Client: The target is a UspA domain-containing protein, with this sequence: MFETVLLAIDHSSQTTETEAVGLQLARQHGSRVVLLSVVEEEEGSMHDPVAVTQLLEQARSRFEQAGLPCDVFERQGKPAFVIGDVADEINADVIVIGTRGITLEEDQHSTAARVIQLAPCPVLVVP

The starting minibinder has this sequence: QRIYIFRKVDRDRDAEIARLLEEFAEKQGLELIIESLPEEEELSDEEREKNDEIIEKALEELANQ

The two are predicted to dock like this:
Amino acid sequence: MFETVLLAIDHSSQTTETEAVGLQLARQHGSRVVLLSVVEEEEGSMHDPVAVTQLLEQARSRFEQAGLPCDVFERQGKPAFVIGDVADEINADVIVIGTRGITLEEDQHSTAARVIQLAPCPVLVVP
Amino acid sequence: QRIYIFRKVDRDRDAEIARLLEEFAEKQGLELIIESLPEEEELSDEEREKNDEIIEKALEELANQ
């Protein structure tokens, strides 16, 4: 039933349970895995496209070493909008995101909260 | 370890995915919390603010475990 899992990758994903849960979910269900990193337009931890490409390729390598071939998407824009757009584009059944490394610029809106609000499918949030 | 799934009410597909995630969490020994939220476009400004507070509170609890 989980045919397509979209996993958002940032600097925190390896050091938290986000990747591990995403990998276990996809392995258990034989899912197609899409790894997505978003290059932020001006500032933030994900603003350098070279560093983001390296981060994303390292994540792909970890998934492939675990026996899960995956597609990688690298996009530029506002993270929550990009994540929602890609999920819709690939018909994702679930979006997997973490909470760490996400910084609130405004009173009530983190990237995770915006993804939850915008998503075309369920959002699994991992600490 | 606790994880959260956020889904929208009245989406039958989302409910089915949430049930499959419950089975996954049980097999992995994870505690799964399911939050069912109304569709954003059906909310007044006041309801949207309350909905946003529910999301933020859940994310804060998740980050603090």
């Amino acid at each position: 039933m989980f045919e397509t899992v979209l996993l958002a990758i940032d600097h925190s994903s390896q050091t938290t349970e986000t990747e591990a849960v995403g990998l276990q979910l996809a392995r258990q269900h034989g899912s197609r895995v899409v790894l997505l990193s978003v290059v932020e337009e001006e500032e933030g931890s994900m603003h350098d496209p070279v560093a983001v490409t390296q981060l994303l390729e390292q994540a792909r390598s970890r998934f492939e070493q675990a026996g899960l071939p995956c597609d990688v998407f690298e996009r530029q824009g506002k993270p929550a909008f990009v994540i929602g757009d890609v999920a819709d584009e690939i018909n994702a059944d679930v979006i997997v995101i973490g909470t760490r490394g996400i910084t609130l610029e405004e009173d009530q809106h983190s990237t995770a909260a915006r993804v939850i609000q915008l998503a075309p499918c369920p959002v699994l949030v991992v600490p | 370890q606790r994880i959260y799934i956020f889904r929208k009410v009245d989406r039958d597909r989302d409910a089915e995915i949430a049930r499959l995630l419950e089975e996954f969490a049980e097999k992995q020994g994870l505690e799964l919390i399911i939050e069912s939220l109304p569709e954003e476009e059906e909310l007044s400004d006041e309801e949207r603010e309350k909905n946003d507070e529910i999301i933020e509170k859940a994310l804060e609890e998740l980050a603090n475990q």

Consultant: All the structures and binding changes here are computed predictions, not lab measurements.

Client: What does the binder mutation K27Q do?

Consultant: It leaves predicted binding about the same. Lys27, on the binder's first helix, only grazes the target's Gln28. Glutamine makes a hydrogen bond to that residue, but with no evident benefit, so the starting design remains the parent.

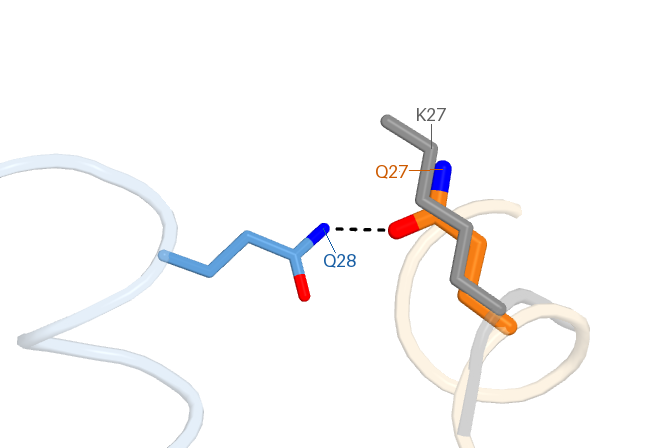
K27Q beside target Gln28, with the old side chain in gray, the new one in orange and the target's residues in blue. Only one of the repeated predictions is pictured each time, with dashes for its possible hydrogen bonds; the description keeps to bonds found in a majority of the models.

Client: And F24M, on the same helix?

Consultant: That mutant is predicted to bind more weakly and is dropped. The binder's Phe24 lies against Val21, Gln24, Leu25 and Gln28 of a target helix. Methionine keeps Leu25 and Gln28 but trades the other two for the target's Phe2 and His29, so the flexible chain may fit this surface less well.

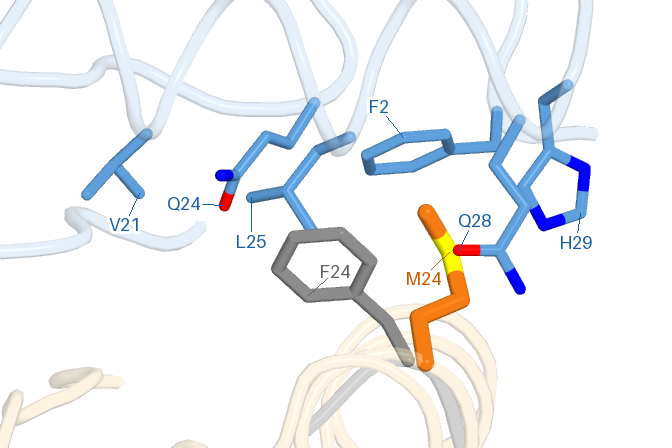
F24M among target Phe2, Val21, Gln24, Leu25, Gln28 and His29.

Client: What about F6P, in the binder's first strand?

Consultant: It comes out far behind in the prediction. Phe6 touches the target's Ile116 and Val125, and its backbone hydrogen-bonds to that of target Val123. The mutant cannot be placed reliably, so its contacts are unknown. Proline lacks both the aromatic ring and a backbone NH, and probably disrupts the strand pairing.

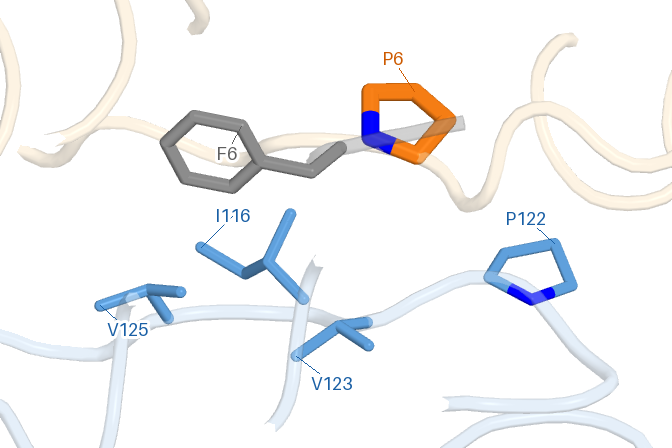
F6P with target Ile116, Pro122, Val123 and Val125.

Client: How does D14V fare?

Consultant: It is predicted to weaken binding. Asp14, in the binder's first helix, rests against the target's Pro122, whereas valine finds no lasting contact. Elsewhere, binder Leu20 gains target His29 and binder Ile3 loses target Val126, which hints at a shifted fit. The parent stays.

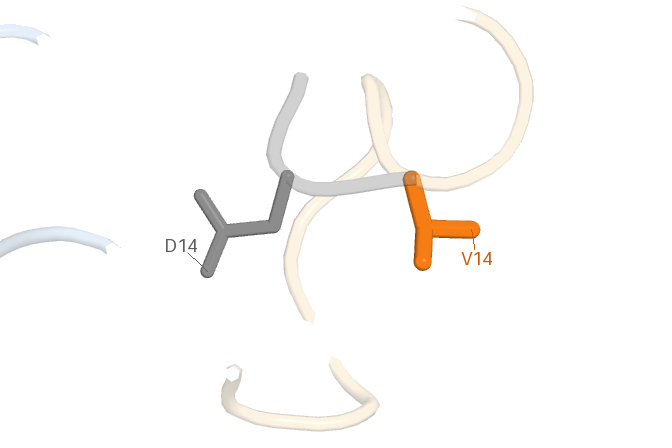
D14V, with the old binder overlaid on the new pose and no target residue near enough to draw.

Client: What happens with I5L?

Consultant: This mutant is predicted to bind more tightly and becomes the parent. In the binder's strand, Ile5 touches the target's Pro122, Val123 and Leu124, and leucine keeps Pro122 and Leu124. Binder Arg7 now reaches target Pro122 and binder Ile17 reaches target Asp93, though binder Leu59 loses target Ile116. Moving the side chain's branch away from the backbone may let its neighbours settle better.

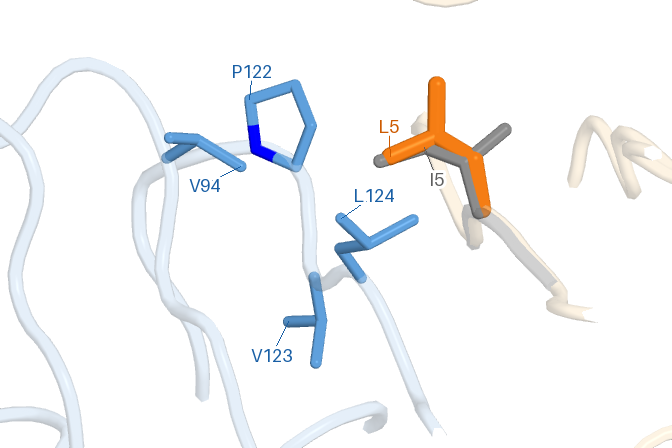
I5L against target Val94, Pro122, Val123 and Leu124.

Client: And Q1S, at the binder's N-terminus?

Consultant: Predicted binding is essentially unchanged. Gln1 leans on the target's Glu17, and serine hydrogen-bonds to it instead. A bond at a chain end, in competition with water, may be worth little. The parent keeps Gln1.

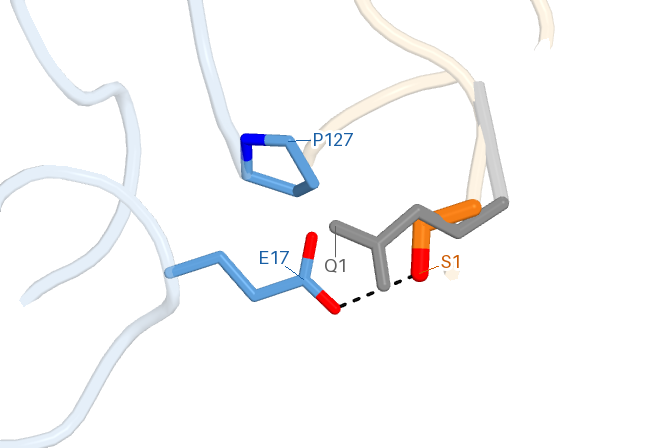
Q1S near target Glu17 and Pro127.

Client: What does A63Y do in the second helix?

Consultant: It comes out level with the parent in the prediction and is not kept. Binder Ala63 scarcely reaches the target's Thr99 and Arg100. Tyrosine lies against Arg100 and adds a backbone hydrogen bond with it, and the contacts don't explain why that brings no gain.

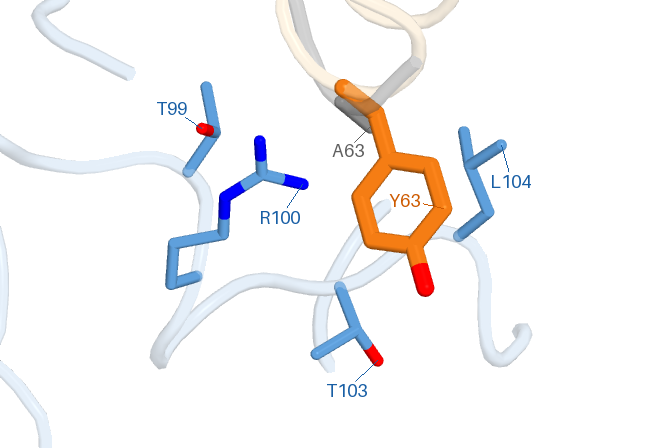
A63Y with target Thr99, Arg100, Thr103 and Leu104.

Client: Suppose Q1S, L20F and E60D are made together?

Consultant: Together they are predicted to strengthen binding, and all three enter the parent. Binder Ser1 hydrogen-bonds to target Glu17. Phe20, in the binder's first helix, covers the target's Met1 and Phe2 as leucine did. In the second helix, Asp60 hydrogen-bonds to target His109, where Glu60 had no stable partner. Binder Arg13 also gains a bond to the backbone of target Met1. Since Q1S alone makes no difference, the larger ring or the shorter acid may be responsible, but neither is tested separately.

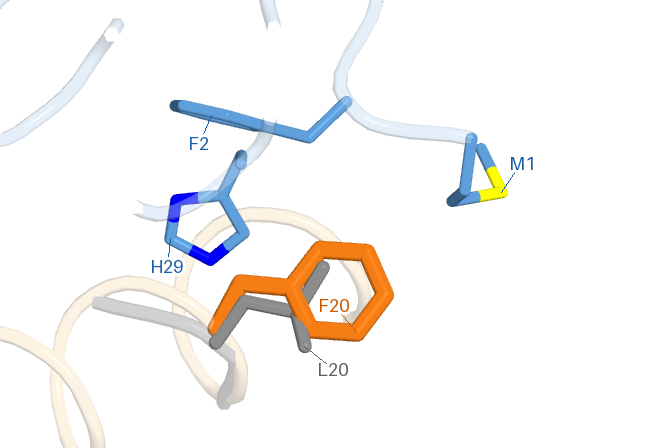
L20F beside target Met1, Phe2 and His29.

Client: How about L21V?

Consultant: It comes out ahead in the prediction and is carried forward. Leu21, in the binder's first helix, touches the target's Phe2 and Leu25, while valine touches Leu124 on the target's strand instead. Binder Arg7 and Arg11 pick up contacts with target Pro122 and Pro120, respectively. The smaller hydrophobic side chain may let the binder sit more snugly along that strand and loop.

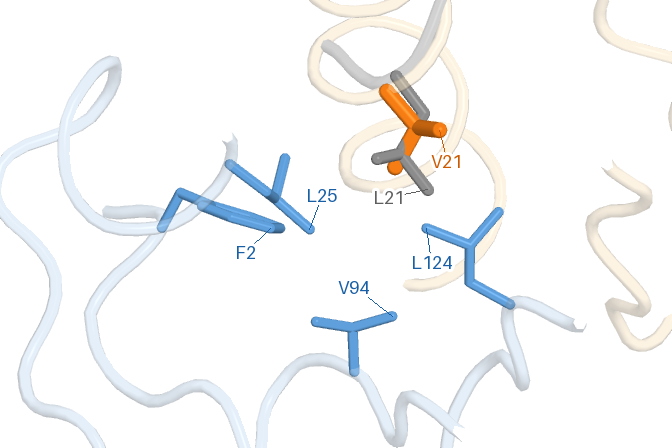
L21V among target Phe2, Leu25, Val94 and Leu124.

Client: What comes of combining R2V, Y4L and I55W?

Consultant: That mutant is predicted to bind far more weakly. The binder's strand looks much as before: position 2 still just brushes target Pro127, and position 4 keeps its backbone bond to target Val125. In the second helix, Trp55 adds target Ala112 to the Ala113 and Ile116 that isoleucine touches, but binder Leu59 loses target His109 and binder Leu62 loses target Thr99. The bulky ring might displace that helix, although the strand mutations could also be to blame. None is kept.

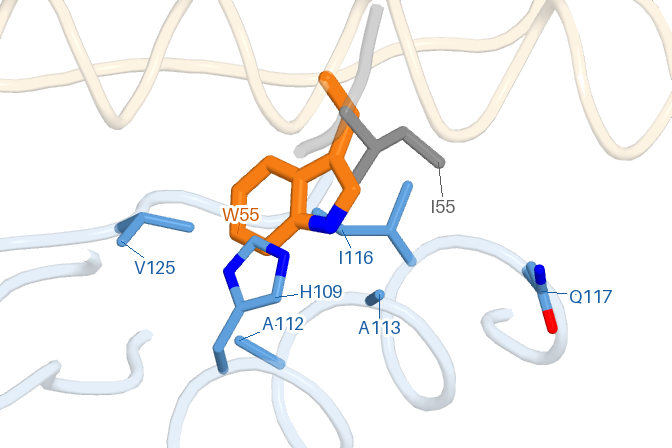
I55W with target His109, Ala112, Ala113, Ile116, Gln117 and Val125.

Client: And F6L?

Consultant: It is predicted to weaken binding greatly, so Phe6 stays. Leucine preserves the backbone bond to target Val123 and the contact with target Ile116, but no longer reaches target Val125. The binder's Ser1 and Arg11 lose contacts too. Because the backbone bond survives, the ring itself seems important, probably for spanning the target's helix and strand.

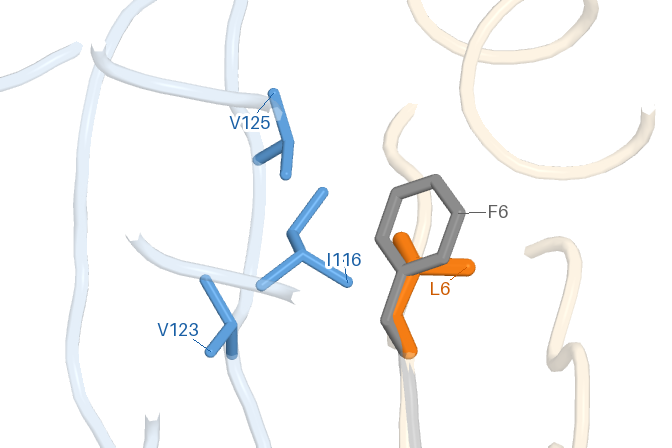
F6L against target Ile116, Val123 and Val125.

Client: What about Y4I, in the same strand?

Consultant: The prediction shows no real change, and the parent stands. Tyrosine and isoleucine make the same backbone hydrogen bond with target Val125, suggesting that this position works mainly through its main chain. Binder Leu59 meanwhile exchanges the target's His109 for Ile116 and Val125.

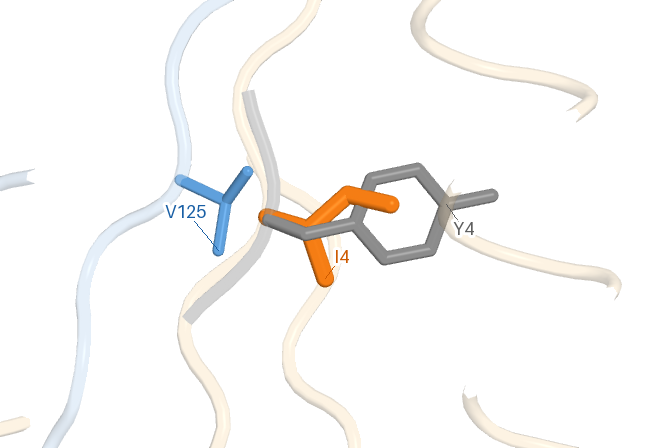
Y4I beside target Val125.

Client: How do E16L, F24M and D60Q do together?

Consultant: They come out behind in the prediction and are discarded. Binder position 16 hardly meets target Met1 with either side chain. Met24 holds the target's Gln24 and Leu25 but loses its Val21 and Gln28, and Gln60 gives up aspartate's now faint contact with target His109. The result agrees with F24M alone, though the other mutations may contribute.

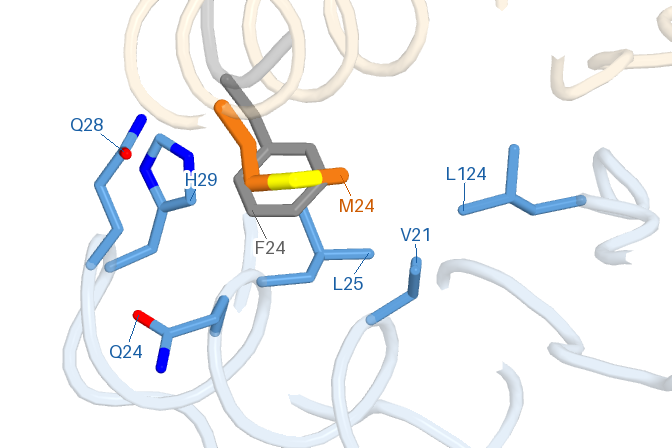
F24M with target Val21, Gln24, Leu25, Gln28, His29 and Leu124.

Client: And F24S by itself?

Consultant: It is predicted to bind about as well as the parent, which keeps Phe24. Of the ring's packing partners, serine retains only target Leu25, but it hydrogen-bonds to target Gln28. The binder's own Gln28 now engages the target's Val21 and Gln24, and binder Glu23 meets target His29. These contacts may make up for the ring, which appears not to be essential.

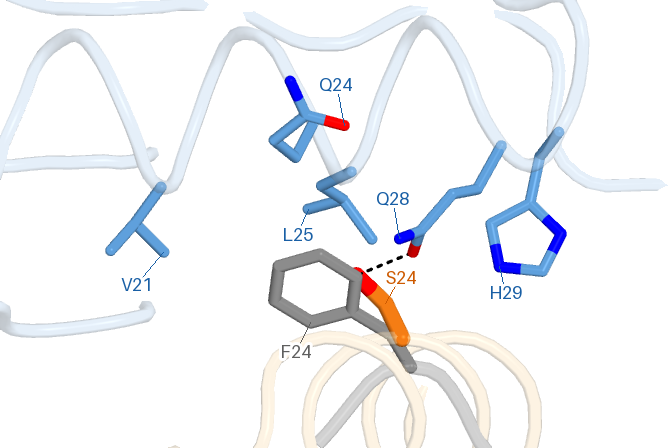
F24S among target Val21, Gln24, Leu25, Gln28 and His29.

Client: What is the result of F6I, D14W and F24M?

Consultant: Much weaker binding is predicted, and the parent is retained. Binder Ile6 keeps target Ile116 and the backbone bond to Val123 but, like leucine, misses Val125. Trp14 sits on target Pro122 as aspartate did, and Met24 again loses target Val21. Removing the Phe6 ring is a plausible cause, given F6L, but this mutant cannot separate the three.

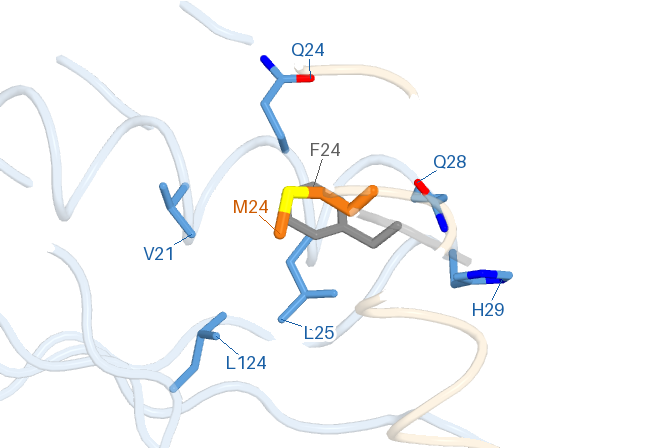
F24M near target Val21, Gln24, Leu25, Gln28, His29 and Leu124.

Client: What about L5F, K8R and F20K?

Consultant: This combination is predicted to weaken binding and is set aside. Binder Phe5 touches target Pro122 and Leu124 just as leucine does. Arg8 hydrogen-bonds to the backbone of target Ile116 and Gln117, which Lys8 only skims. Lys20 keeps target Phe2 and His29, adding a backbone bond with the latter, but loses Met1. The binder's Arg7 and Arg11 also lose contacts with the target loop from Ala119 to Pro122, so lost packing may outweigh the new bonds.

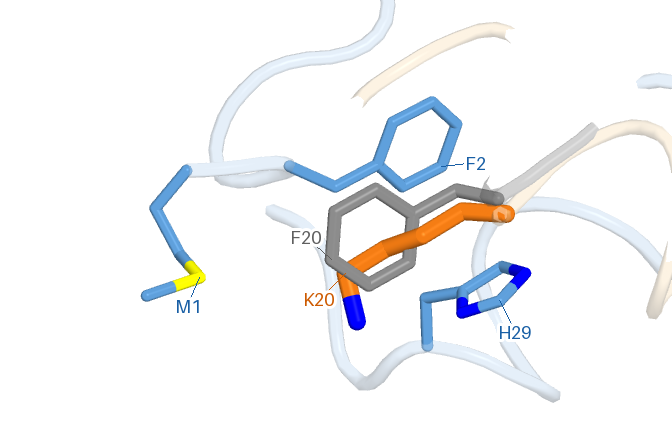
F20K beside target Met1, Phe2 and His29.

Client: How does E56M compare?

Consultant: It ties with the parent in the prediction and is not adopted. Glu56, in the binder's second helix, hydrogen-bonds to target His109, and methionine rests against the same residue. Histidine offers both polar atoms and a flat face, so either interaction may serve.

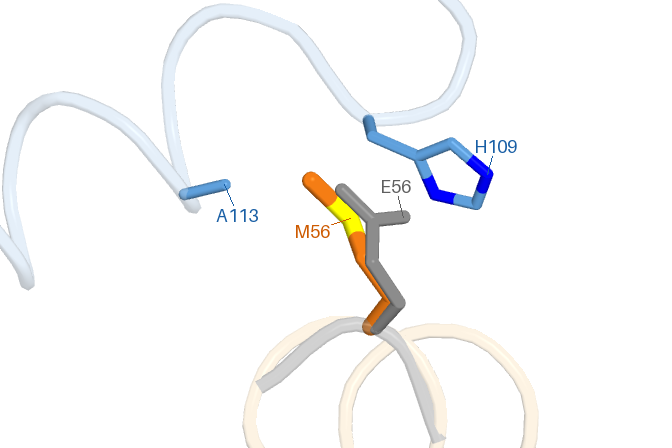
E56M with target His109 and Ala113.

Client: And S1Q, F20L and D60E?

Consultant: Restoring those starting residues is predicted to make the design bind more weakly. Binder Gln1 touches target Glu17 and Pro127 but lacks serine's hydrogen bond. Leu20 keeps target Phe2 while losing Met1 and His29, and Glu60 loses aspartate's slight contact with target His109. This supports the earlier gain from the trio, again without singling out one member.

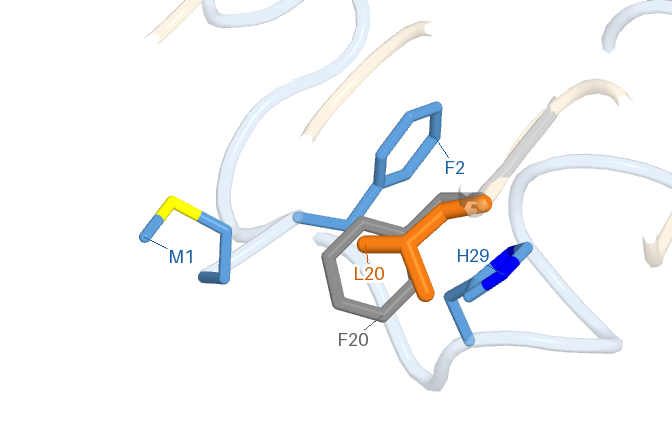
F20L beside target Met1, Phe2 and His29.

Client: Which design is best overall?

Consultant: It is the parent carrying Q1S, I5L, L20F, L21V and E60D. It comes out far ahead of the start in the prediction, and its interface is modelled with confidence. Its sequence is: SRIYLFRKVDRDRDAEIARFVEEFAEKQGLELIIESLPEEEELSDEEREKNDEIIEKALDELANQ

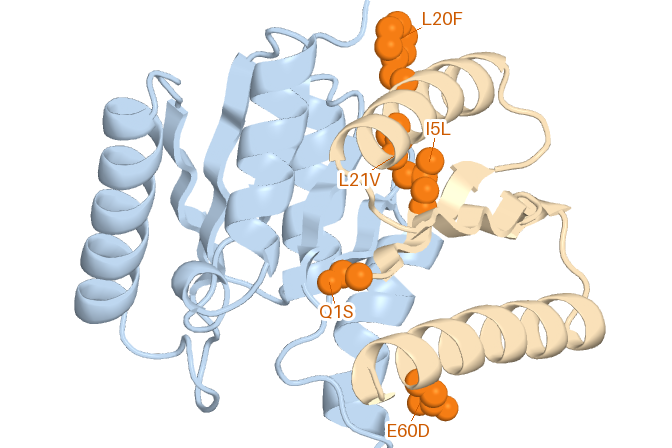
The whole final complex, with the target in pale blue, the binder in pale orange and the side chains that differ from the start as orange spheres.

Client: So what does this target want from a binder?

Consultant: The predictions favor a strand that pairs with the target's Val123 and Val125 through the backbone of binder positions 6 and 4. The clearest side-chain preference is phenylalanine at 6, bridging target Ile116 and Val125, while position 4 accepts tyrosine or isoleucine. Around target Leu124, shape seems to matter more than bulk: leucine at binder position 5 and valine at 21 each improve predicted binding.

On the binder's first helix, Phe20 covers the target's Met1, Phe2 and His29, and is favored as a set with Ser1 and Asp60. Position 24 takes phenylalanine or a hydrogen-bonding serine. The second helix lays hydrophobic Ile55 and Leu59 against the target helix around Ala113, with Leu62 reaching target Val125, though none of these is tested alone.

The predictions argue against proline or leucine at binder position 6, methionine at 24 and valine at 14. Ile6, Trp55 and Lys20 are suspect only as parts of combinations. An added hydrogen bond at 1, 27 or 63 brings no predicted gain by itself, so the modelled preference is for intact strand pairing with well-fitted hydrophobic side chains around it.